Researcher: The target is a TfuA-like core domain-containing protein from Pseudomonas.

Target sequence: MSNKALEPCTLFAGPSLQGIDSRLLCSDDLVVCPPVKRGDIERLVAQSPPSDLAIVDGVFHAHPAVGHAEILTALNAGWRIWGLSSMGAIRACEMDRLGMTGFGEVYRQFASDPDMSDDEVTLVHQAQAPYLSLSEPLIHIRQFLKHWTAEQIITPAHAQQTLHYLKNMWYGHRTLSCLKDALIALPVAEPAIDSALANFSAYRIKSLDLIDFLKLKPWTKTVKQNVAIRDTV

Starting minibinder: SDEDEDDEDTIEVVLQLLTPDMDEDFLKYSPYGRPVSPNGPPDVVSEEDLLRFLANLEEEGYRVKAKLSPDGKQVTIRLRRR

The two are predicted to dock like this:
């Protein structure tokens, strides 16, 4: 029986937790913390031996997000750092060459398009747990419209028209109600719109990425797997 | 006004306000430190958008209270289902 890591993975998450089965969060190998804020990683590194941490959500501020210097310090101290879903995905794209690891579909979209706006993952949410979302991230709406375009329910022009309308408003106004108002202007039956919006969780890739991360548990993989990869160079 | 911050049914949101003296560089960058698209919305909320947001919440059935920070740069919105 292999020796397990002594420290759990520290997960910094907030609104990306919406819709997640709480049983995925209750594990001996995981500690869930509030959205990351300036100084959190520095304090963790100072108080614990190197282990794993995952950045999902961060504190939403008017100033540049905390983290580049703190993240680099933690990486240099021997921590494995995962980034997904929101601020974490953006940071992973910026710092992957320094050793940060991206995970999931949000990360892949930002990595493939360096001009993708941070606005894609921005939302209004409750400041404290459970971080209830009060608006819909544009990236979820984009995912929905991409699916409807692929199914030929709408045209690419309809999808672009809808995205343009929502992108040009303050992100806090982007709600499913607002999306419905835009979709009703298209030649689509209202019952189809209502059905799709009732099942909108299928497009919430910020949460779906986190669910995949929690199920796969990549922080539990052995160090020997990584060493074997290096040996083949 | 008489709502307790410890009330479990109260939802709190904190937003940054657009102010007349806001630094030009602040408006060019997102809260995540990447340049704001020329056509993208800014990180901050305007007074017009704030008032519309509060009105929409009231229409959805919330009782809404808003309080400015002492420096006038933040608004704390507390809402509770009616």
């Amino acid at each position: 029986m292999s020796n397990k890591a002594l420290e759990p993975c520290t997960l910094f998450a907030g609104p990306s937790l919406q819709g997640i089965d709480s049983r995925l969060l209750c594990s001996d190998d995981l500690v869930v913390c509030p959205p990351v804020k300036r100084g959190d990683i520095e304090r963790l590194v100072a108080q614990s031996p190197p282990s794993d941490l995952a950045i999902v959500d961060g504190v939403f501020h008017a100033h540049p997000a905390v983290g580049h210097a703190e993240i680099l310090t933690a990486l240099n101290a021997g921590w494995r750092i995962w980034g997904l879903s929101s601020m974490g995905a953006i940071r992973a794209c910026e710092m992957d060459r320094l050793g940060m690891t991206g995970f999931g579909e949000v990360y892949r979209q930002f990595a493939s398009d360096p001009d993708m706006s941070d606005d894609e993952v921005t939302l209004v949410h409750q400041a404290q747990a459970p971080y209830l979302s009060l608006s819909e991230p544009l990236i979820h709406i984009r995912q929905f419209l991409k699916h409807w375009t692929a199914e030929q329910i709408i045209t690419p022009a309809h999808a672009q028209q809808t995205l343009h309308y929502l992108k040009n408003m303050w992100y806090g106004h982007r709600t499913l109600s607002c999306l419905k108002d835009a979709l009703i202007a298209l030649p689509v039956a209202e019952p189809a719109i209502d059905s799709a919006l009732a099942n909108f969780s299928a497009y919430r890739i910020k949460s779906l990425d986190l669910i995949d991360f929690l199920k796969l548990k990549p922080w539990t993989k052995t160090v020997k797997q990584n060493v074997a990869i290096r040996d083949t160079v | 006004s008489d709502e307790d911050e410890d009330d479990e049914d109260t939802i709190e949101v904190v937003l940054q306000l657009l102010t007349p003296d806001m630094d030009e560089d602040f408006l060019k960058y997102s809260p995540y430190g990447r340049p704001v698209s020329p056509n993208g919305p800014p990180d901050v909320v305007s007074e017009e958008d704030l008032l519309r947001f509060l009105a929409n919440l009231e229409e959805e059935g919330y009782r809404v209270k808003a309080k400015l920070s002492p420096d006038g740069k933040q608004v704390t919105i507390r809402l509770r289902r009616r």

All structures and binding effects discussed here are predicted rather than measured.

Would the binder bind better or worse after mutations D43L and F53T?

Modeller: Far worse, by prediction. Originally, binder Asp43 rests against target Phe60, and binder Phe53 against target Val124, Trp170 and Gly172. Threonine may be too small to cover that patch, but the mutant cannot be placed reliably. The starting design remains the template.

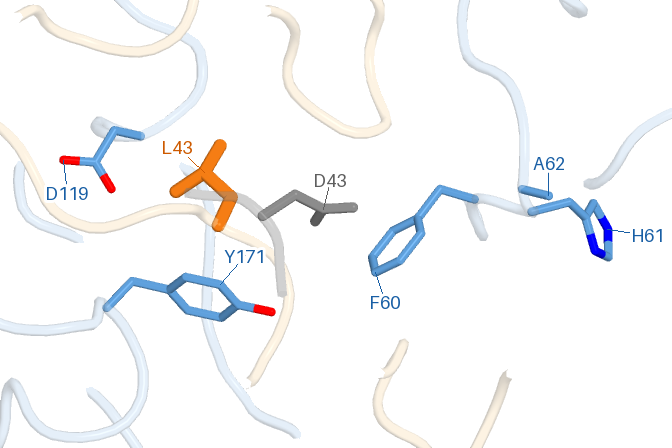
D43L near target Phe60 and Tyr171, with the old side chain gray, the new one orange and target residues blue. Throughout, dashed lines are the polar contacts of just the one model drawn; the text counts only contacts that most of the models share.

Researcher: Do E12L and D49L reduce the binder's affinity?

Modeller: Yes, predicted affinity falls. Binder Glu12 pairs backbones with target Ala127, while binder Asp49 touches target Trp170 and hydrogen-bonds to His173. Leucine's side chain cannot hydrogen-bond, which might matter, though this mutant's position on the target is uncertain.

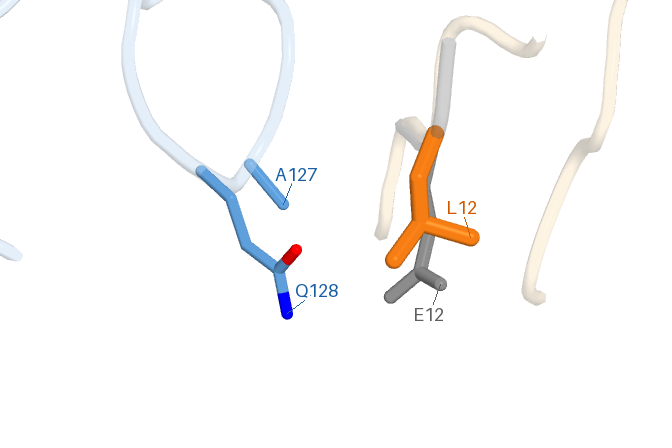
E12L beside target Ala127 and Gln128.

Researcher: Do D43P and D49N improve binding?

Modeller: Yes, predicted binding improves, and this becomes the template. Binder Pro43 trades target Phe60 for glancing contact with Trp170 and Tyr171. Binder Asn49 keeps target Trp170 but loses His173, while binder Arg34 gains target Ile90. Proline may steady its loop, but the contacts alone offer no clear explanation.

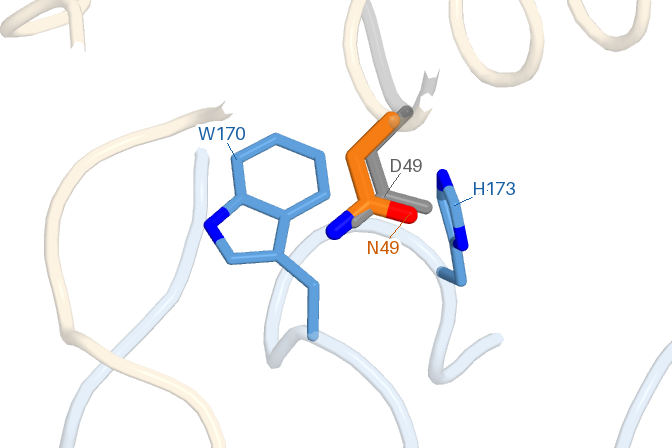
D49N beside target Trp170 and His173.

Researcher: I'm worried V45I and F53N might wreck binding. Should I be?

Modeller: Yes, binding is predicted to worsen sharply. Binder Val45, in a loop, and Phe53, in the second helix, both lean on target Trp170. No dependable complex emerges, but again a smaller, polar residue replaces Phe53, suggesting its hydrophobic ring matters.

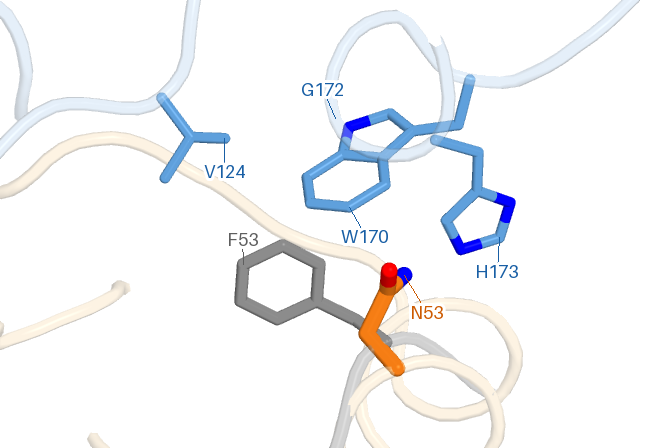
F53N, overlaid on the template's pose, near target Val124 and Trp170.

Researcher: Is binding better or worse after Y32R and R34Q?

Modeller: Worse, the predictions say. Binder loop residue 32 leaves target Met87 and Val121 for Ile90, Phe110 and a salt bridge with Glu94, and the binder shifts. Binder Arg34's salt bridges to target Glu94 and Asp118 vanish, with glutamine touching only Ser117. This acidic patch probably prefers the long, positive side chain at 34.

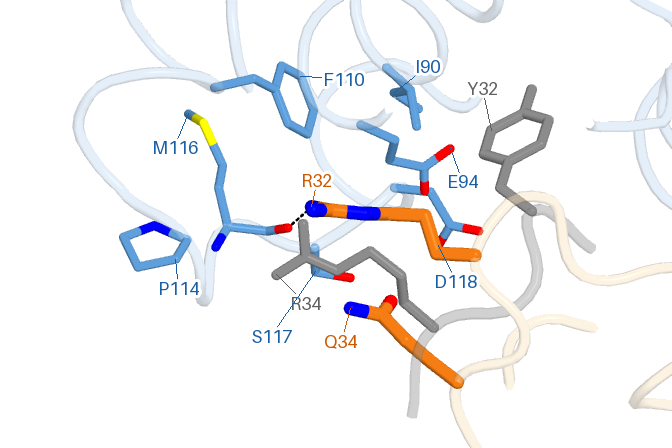
Y32R and R34Q near target Glu94, Ser117 and Asp118, with the old binder overlaid on the new pose.

Researcher: Do V13L and N49P lower affinity?

Modeller: Yes, computed affinity drops greatly. Binder Leu13, on the first strand, keeps target Val124 and Leu134. Binder Pro49 exchanges contact with target Trp170 for a backbone hydrogen bond to His173, and binder Phe53 loses target Val124. Proline may distort the helix carrying Phe53.

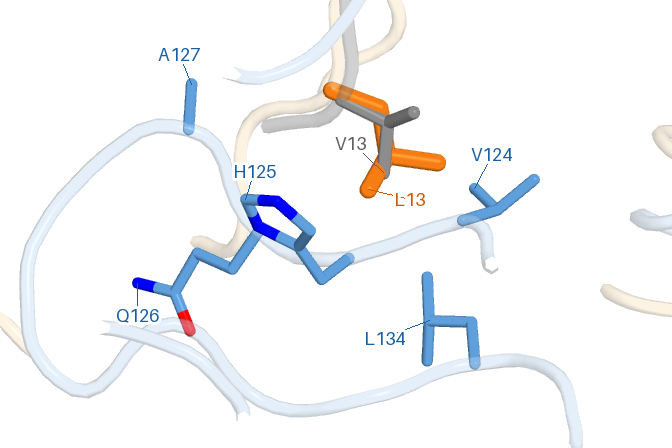
V13L near target Val124 and Leu134.

Researcher: Do P41A and R52P strengthen binding?

Modeller: No, predicted binding is much worse. In the template, binder Pro41 nestles against target Asn168, Met169 and Trp170, and binder Arg52 hydrogen-bonds to target His173. The mutant has no trustworthy placement, but removing a proline could loosen the loop, and adding one could disrupt the helix.

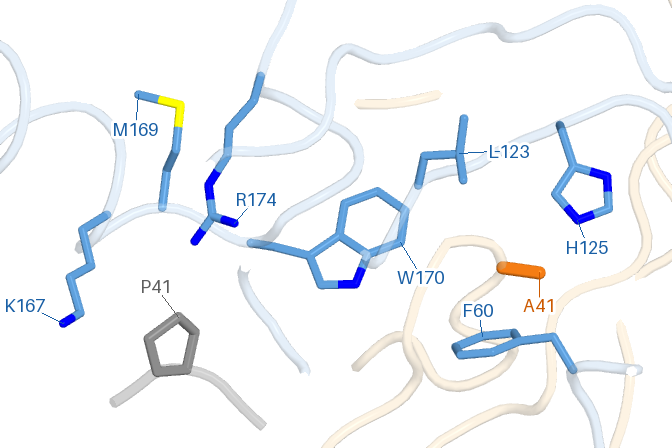
P41A, overlaid on the template's pose, near target Met169 and Trp170.

Researcher: Should I worry that S37G, N39H and V44Y might ruin binding?

Modeller: No, they're predicted to enhance it, and all three loop mutations join the template. Binder Asn39 has no stable partner, whereas His39 hydrogen-bonds to target Asn168's backbone and lies against Met169 and Trp170. Binder Tyr44 adds a backbone hydrogen bond with target Trp170, and binder Gly37 merely grazes target Asp119. Fuller coverage around the tryptophan plausibly helps, though no single mutation can take the credit.

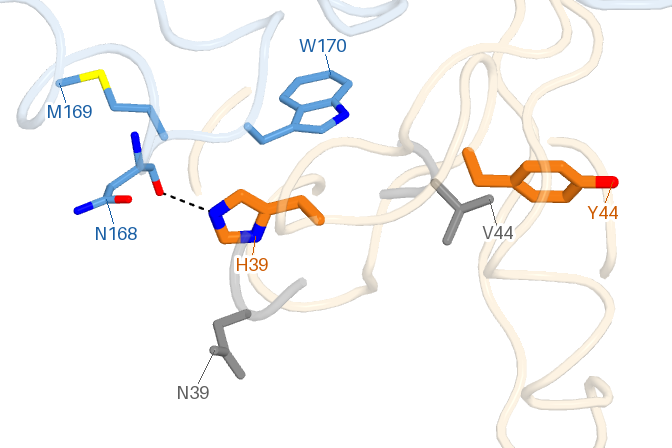
N39H and V44Y near target Asn168, Met169 and Trp170, with the old binder overlaid on the new pose.

Researcher: Would the binder hold the target more or less tightly after H39N and P43D?

Modeller: Less tightly, as modelled. Binder Asn39 still hydrogen-bonds to the target backbone but stops packing against target Met169. Binder Asp43 touches target Phe60, as proline does in this template. Losing histidine's ring or proline's rigidity could be responsible.

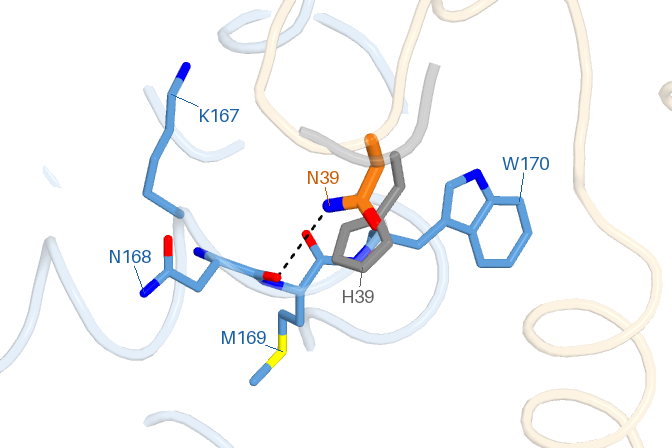
H39N beside target Asn168, Met169 and Trp170.

Researcher: Do P35K and P43E reduce affinity?

Modeller: Yes, they're expected to. Binder Pro35 fits against target Asp115 and Ser117, whereas lysine only brushes Ser117 and Asp118. Binder Glu43 adds hydrogen bonds with target Phe60 and Tyr171, but these may not repay the loss of two loop-stiffening prolines.

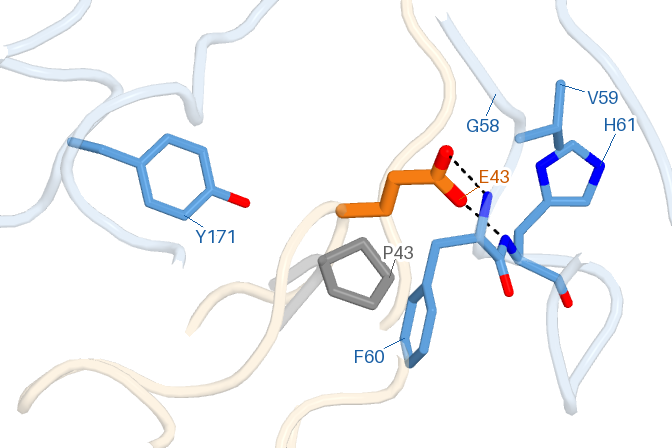
P43E near target Phe60 and Tyr171.

Researcher: Do V36K, P38I and N49V improve binding?

Modeller: No, they make predicted binding far worse. Binder residues 36 and 38 lose their faint contacts, and Val49 keeps target Trp170 but lets go of His173, which asparagine reaches in this template. The binder shifts, and its Arg34 loses hydrogen bonds to the backbones of target Asp113 and Pro114, so the damage may be partly indirect.

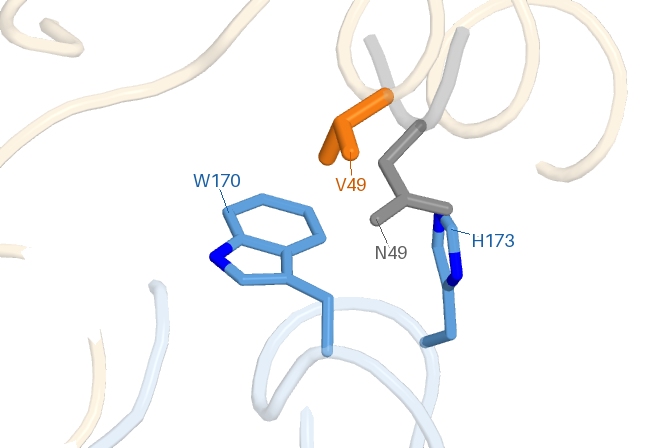
N49V beside target Trp170 and His173.

Researcher: I'm worried G37E and N49F might spoil binding. Should I be?

Modeller: Yes, a large loss is predicted. Yet binder Glu37 gains a salt bridge to target Lys167, and binder Phe49 retains target Trp170 and His173. The cost may lie elsewhere, as binder Arg34 again loses its hydrogen bonds to target Asp113 and Pro114.

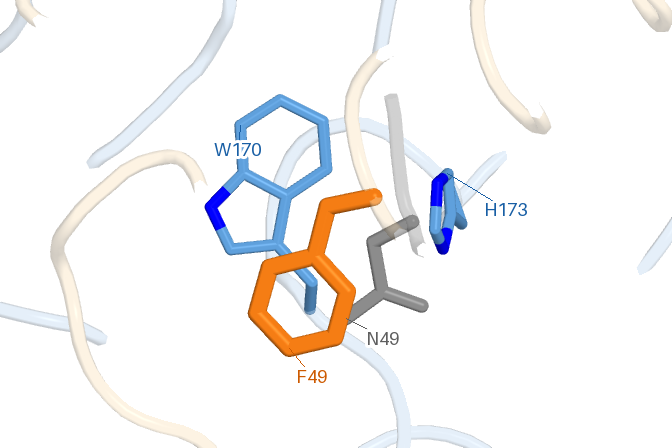
N49F beside target Trp170 and His173.

Researcher: Would the binder do better or worse with L18I and R52K?

Modeller: Better, by prediction, making this the template. Binder residue 18 has no lasting target contact either way, and Lys52 lies against target His173 as arginine does. Elsewhere, binder Tyr29 gains target Pro64, and binder Tyr32 gains target Val121 and a backbone hydrogen bond with Arg91. That loop may settle better, though the mutated residues' contacts don't show why.

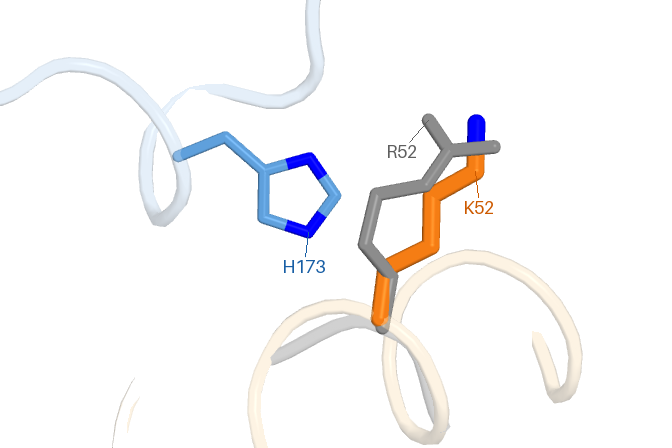
R52K beside target His173.

Researcher: Do E12A, P31T and P35Y weaken affinity?

Modeller: Yes, modelled affinity declines. Binder Ala12 preserves the backbone pairing with target Ala127. However, binder Thr31 loses target Phe60 and Arg91, and binder Tyr35 trades proline's packing and its backbone bond with target Asp118 for one with Ser117. The prolines probably shape the loop to fit this surface.

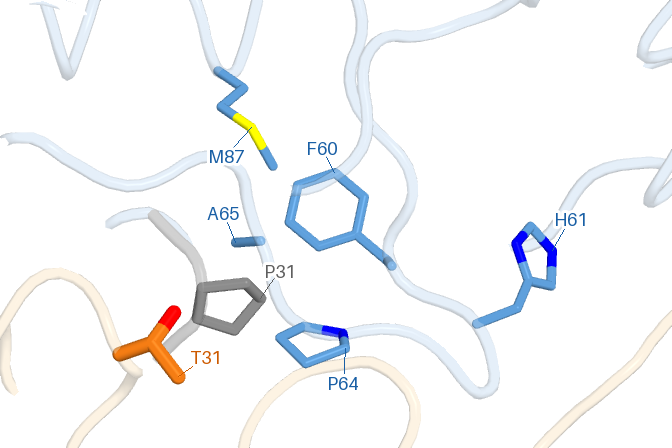
P31T near target Phe60 and Ala65.

Researcher: Do H39S and L79I help binding?

Modeller: No, predicted binding worsens. Binder Ser39 hydrogen-bonds to the backbones of target Met169 and Tyr171 instead of Asn168, and loses the packing on Met169. Binder residue 79, on the third strand, only skims target Leu134 either way. As with asparagine at 39, hydrogen bonds seem not to replace histidine's ring.

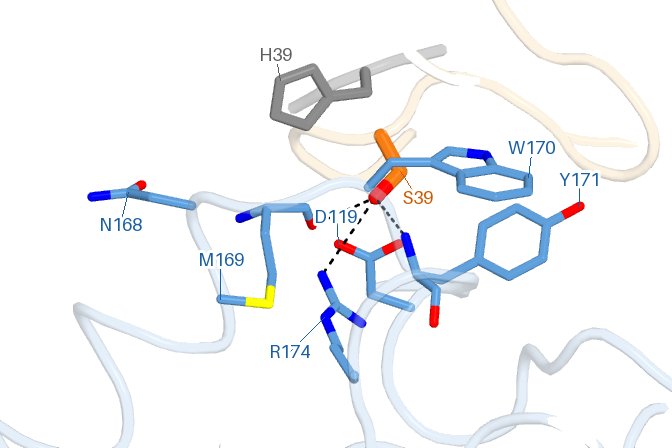
H39S near target Met169, Trp170 and Tyr171.

Researcher: Should I be concerned that P31V and P35F might wreck binding?

Modeller: Yes, binding is expected to weaken. Binder Val31 keeps target Phe60 but loses the hydrogen bond with Arg91. Binder Phe35, like tyrosine, gives up the backbone pairing with target Asp118. Hydrophobic side chains appear to be no substitute for these prolines.

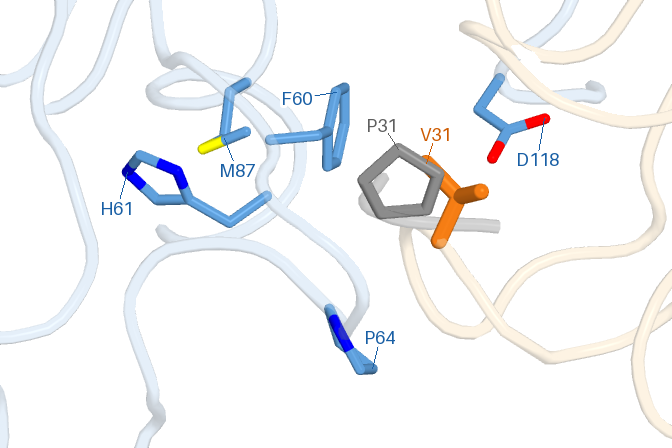
P31V near target Phe60 and Met87.

Researcher: Is binding better or worse after T10E, L27Y and S30R?

Modeller: Worse, according to the prediction. Binder Ser30 hydrogen-bonds to target Asp118, whereas arginine finds no steady partner despite its complementary charge, perhaps because it is too long. Binder Glu10 loses a marginal contact with target Gln126, and binder residue 27 stays unengaged.

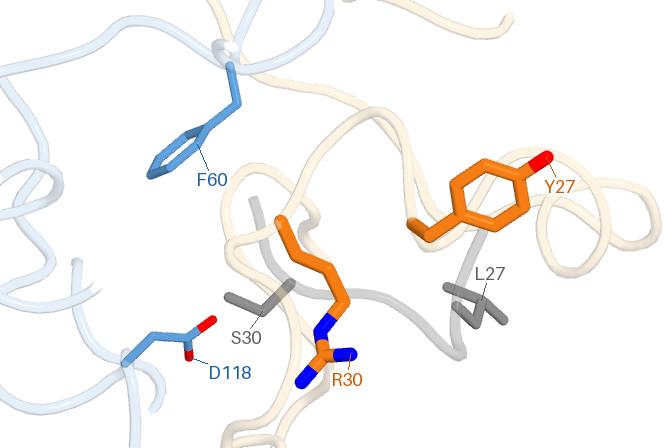
S30R and L27Y with target Phe60 and Asp118.

Researcher: Which design is best overall, and what does this target want from a binder?

Modeller: The template carrying L18I, S37G, N39H, D43P, V44Y, D49N and R52K. It is predicted to bind far better than the start, with a confidently modelled interface.

Final sequence: SDEDEDDEDTIEVVLQLITPDMDEDFLKYSPYGRPVGPHGPPPYVSEENLLKFLANLEEEGYRVKAKLSPDGKQVTIRLRRR

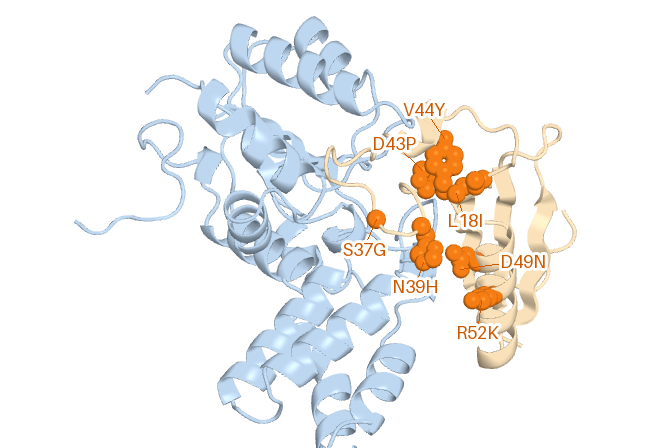
The final complex, with the target pale blue, the binder pale orange and side chains that differ from the start as orange spheres.

Modeller: The predictions favor a well-shaped binder loop around target Asp118. It uses a small hydrogen-bonding serine at 30, prolines at 31 and 35, an aromatic residue at 32 against target Met87, Ile90 and Val121, and an arginine at 34 that reaches the target backbone.

Around target Trp170 and His173, they favor histidine at binder position 39, nonpolar Val45, a small polar residue at 49, lysine at 52 and a hydrophobic ring at 53, with Pro43 possibly bracing the loop. The binder's first strand adds backbone pairing with target Ala127 at position 12 and hydrophobic contact with target Val124 at 13.

They disfavor prolines in the second helix, removing the loop prolines, small polar replacements for binder Phe53, hydrophobic residues at 49, and new contacts gained at binder Arg34's expense. Because every mutant combines mutations, each single-position preference remains an inference.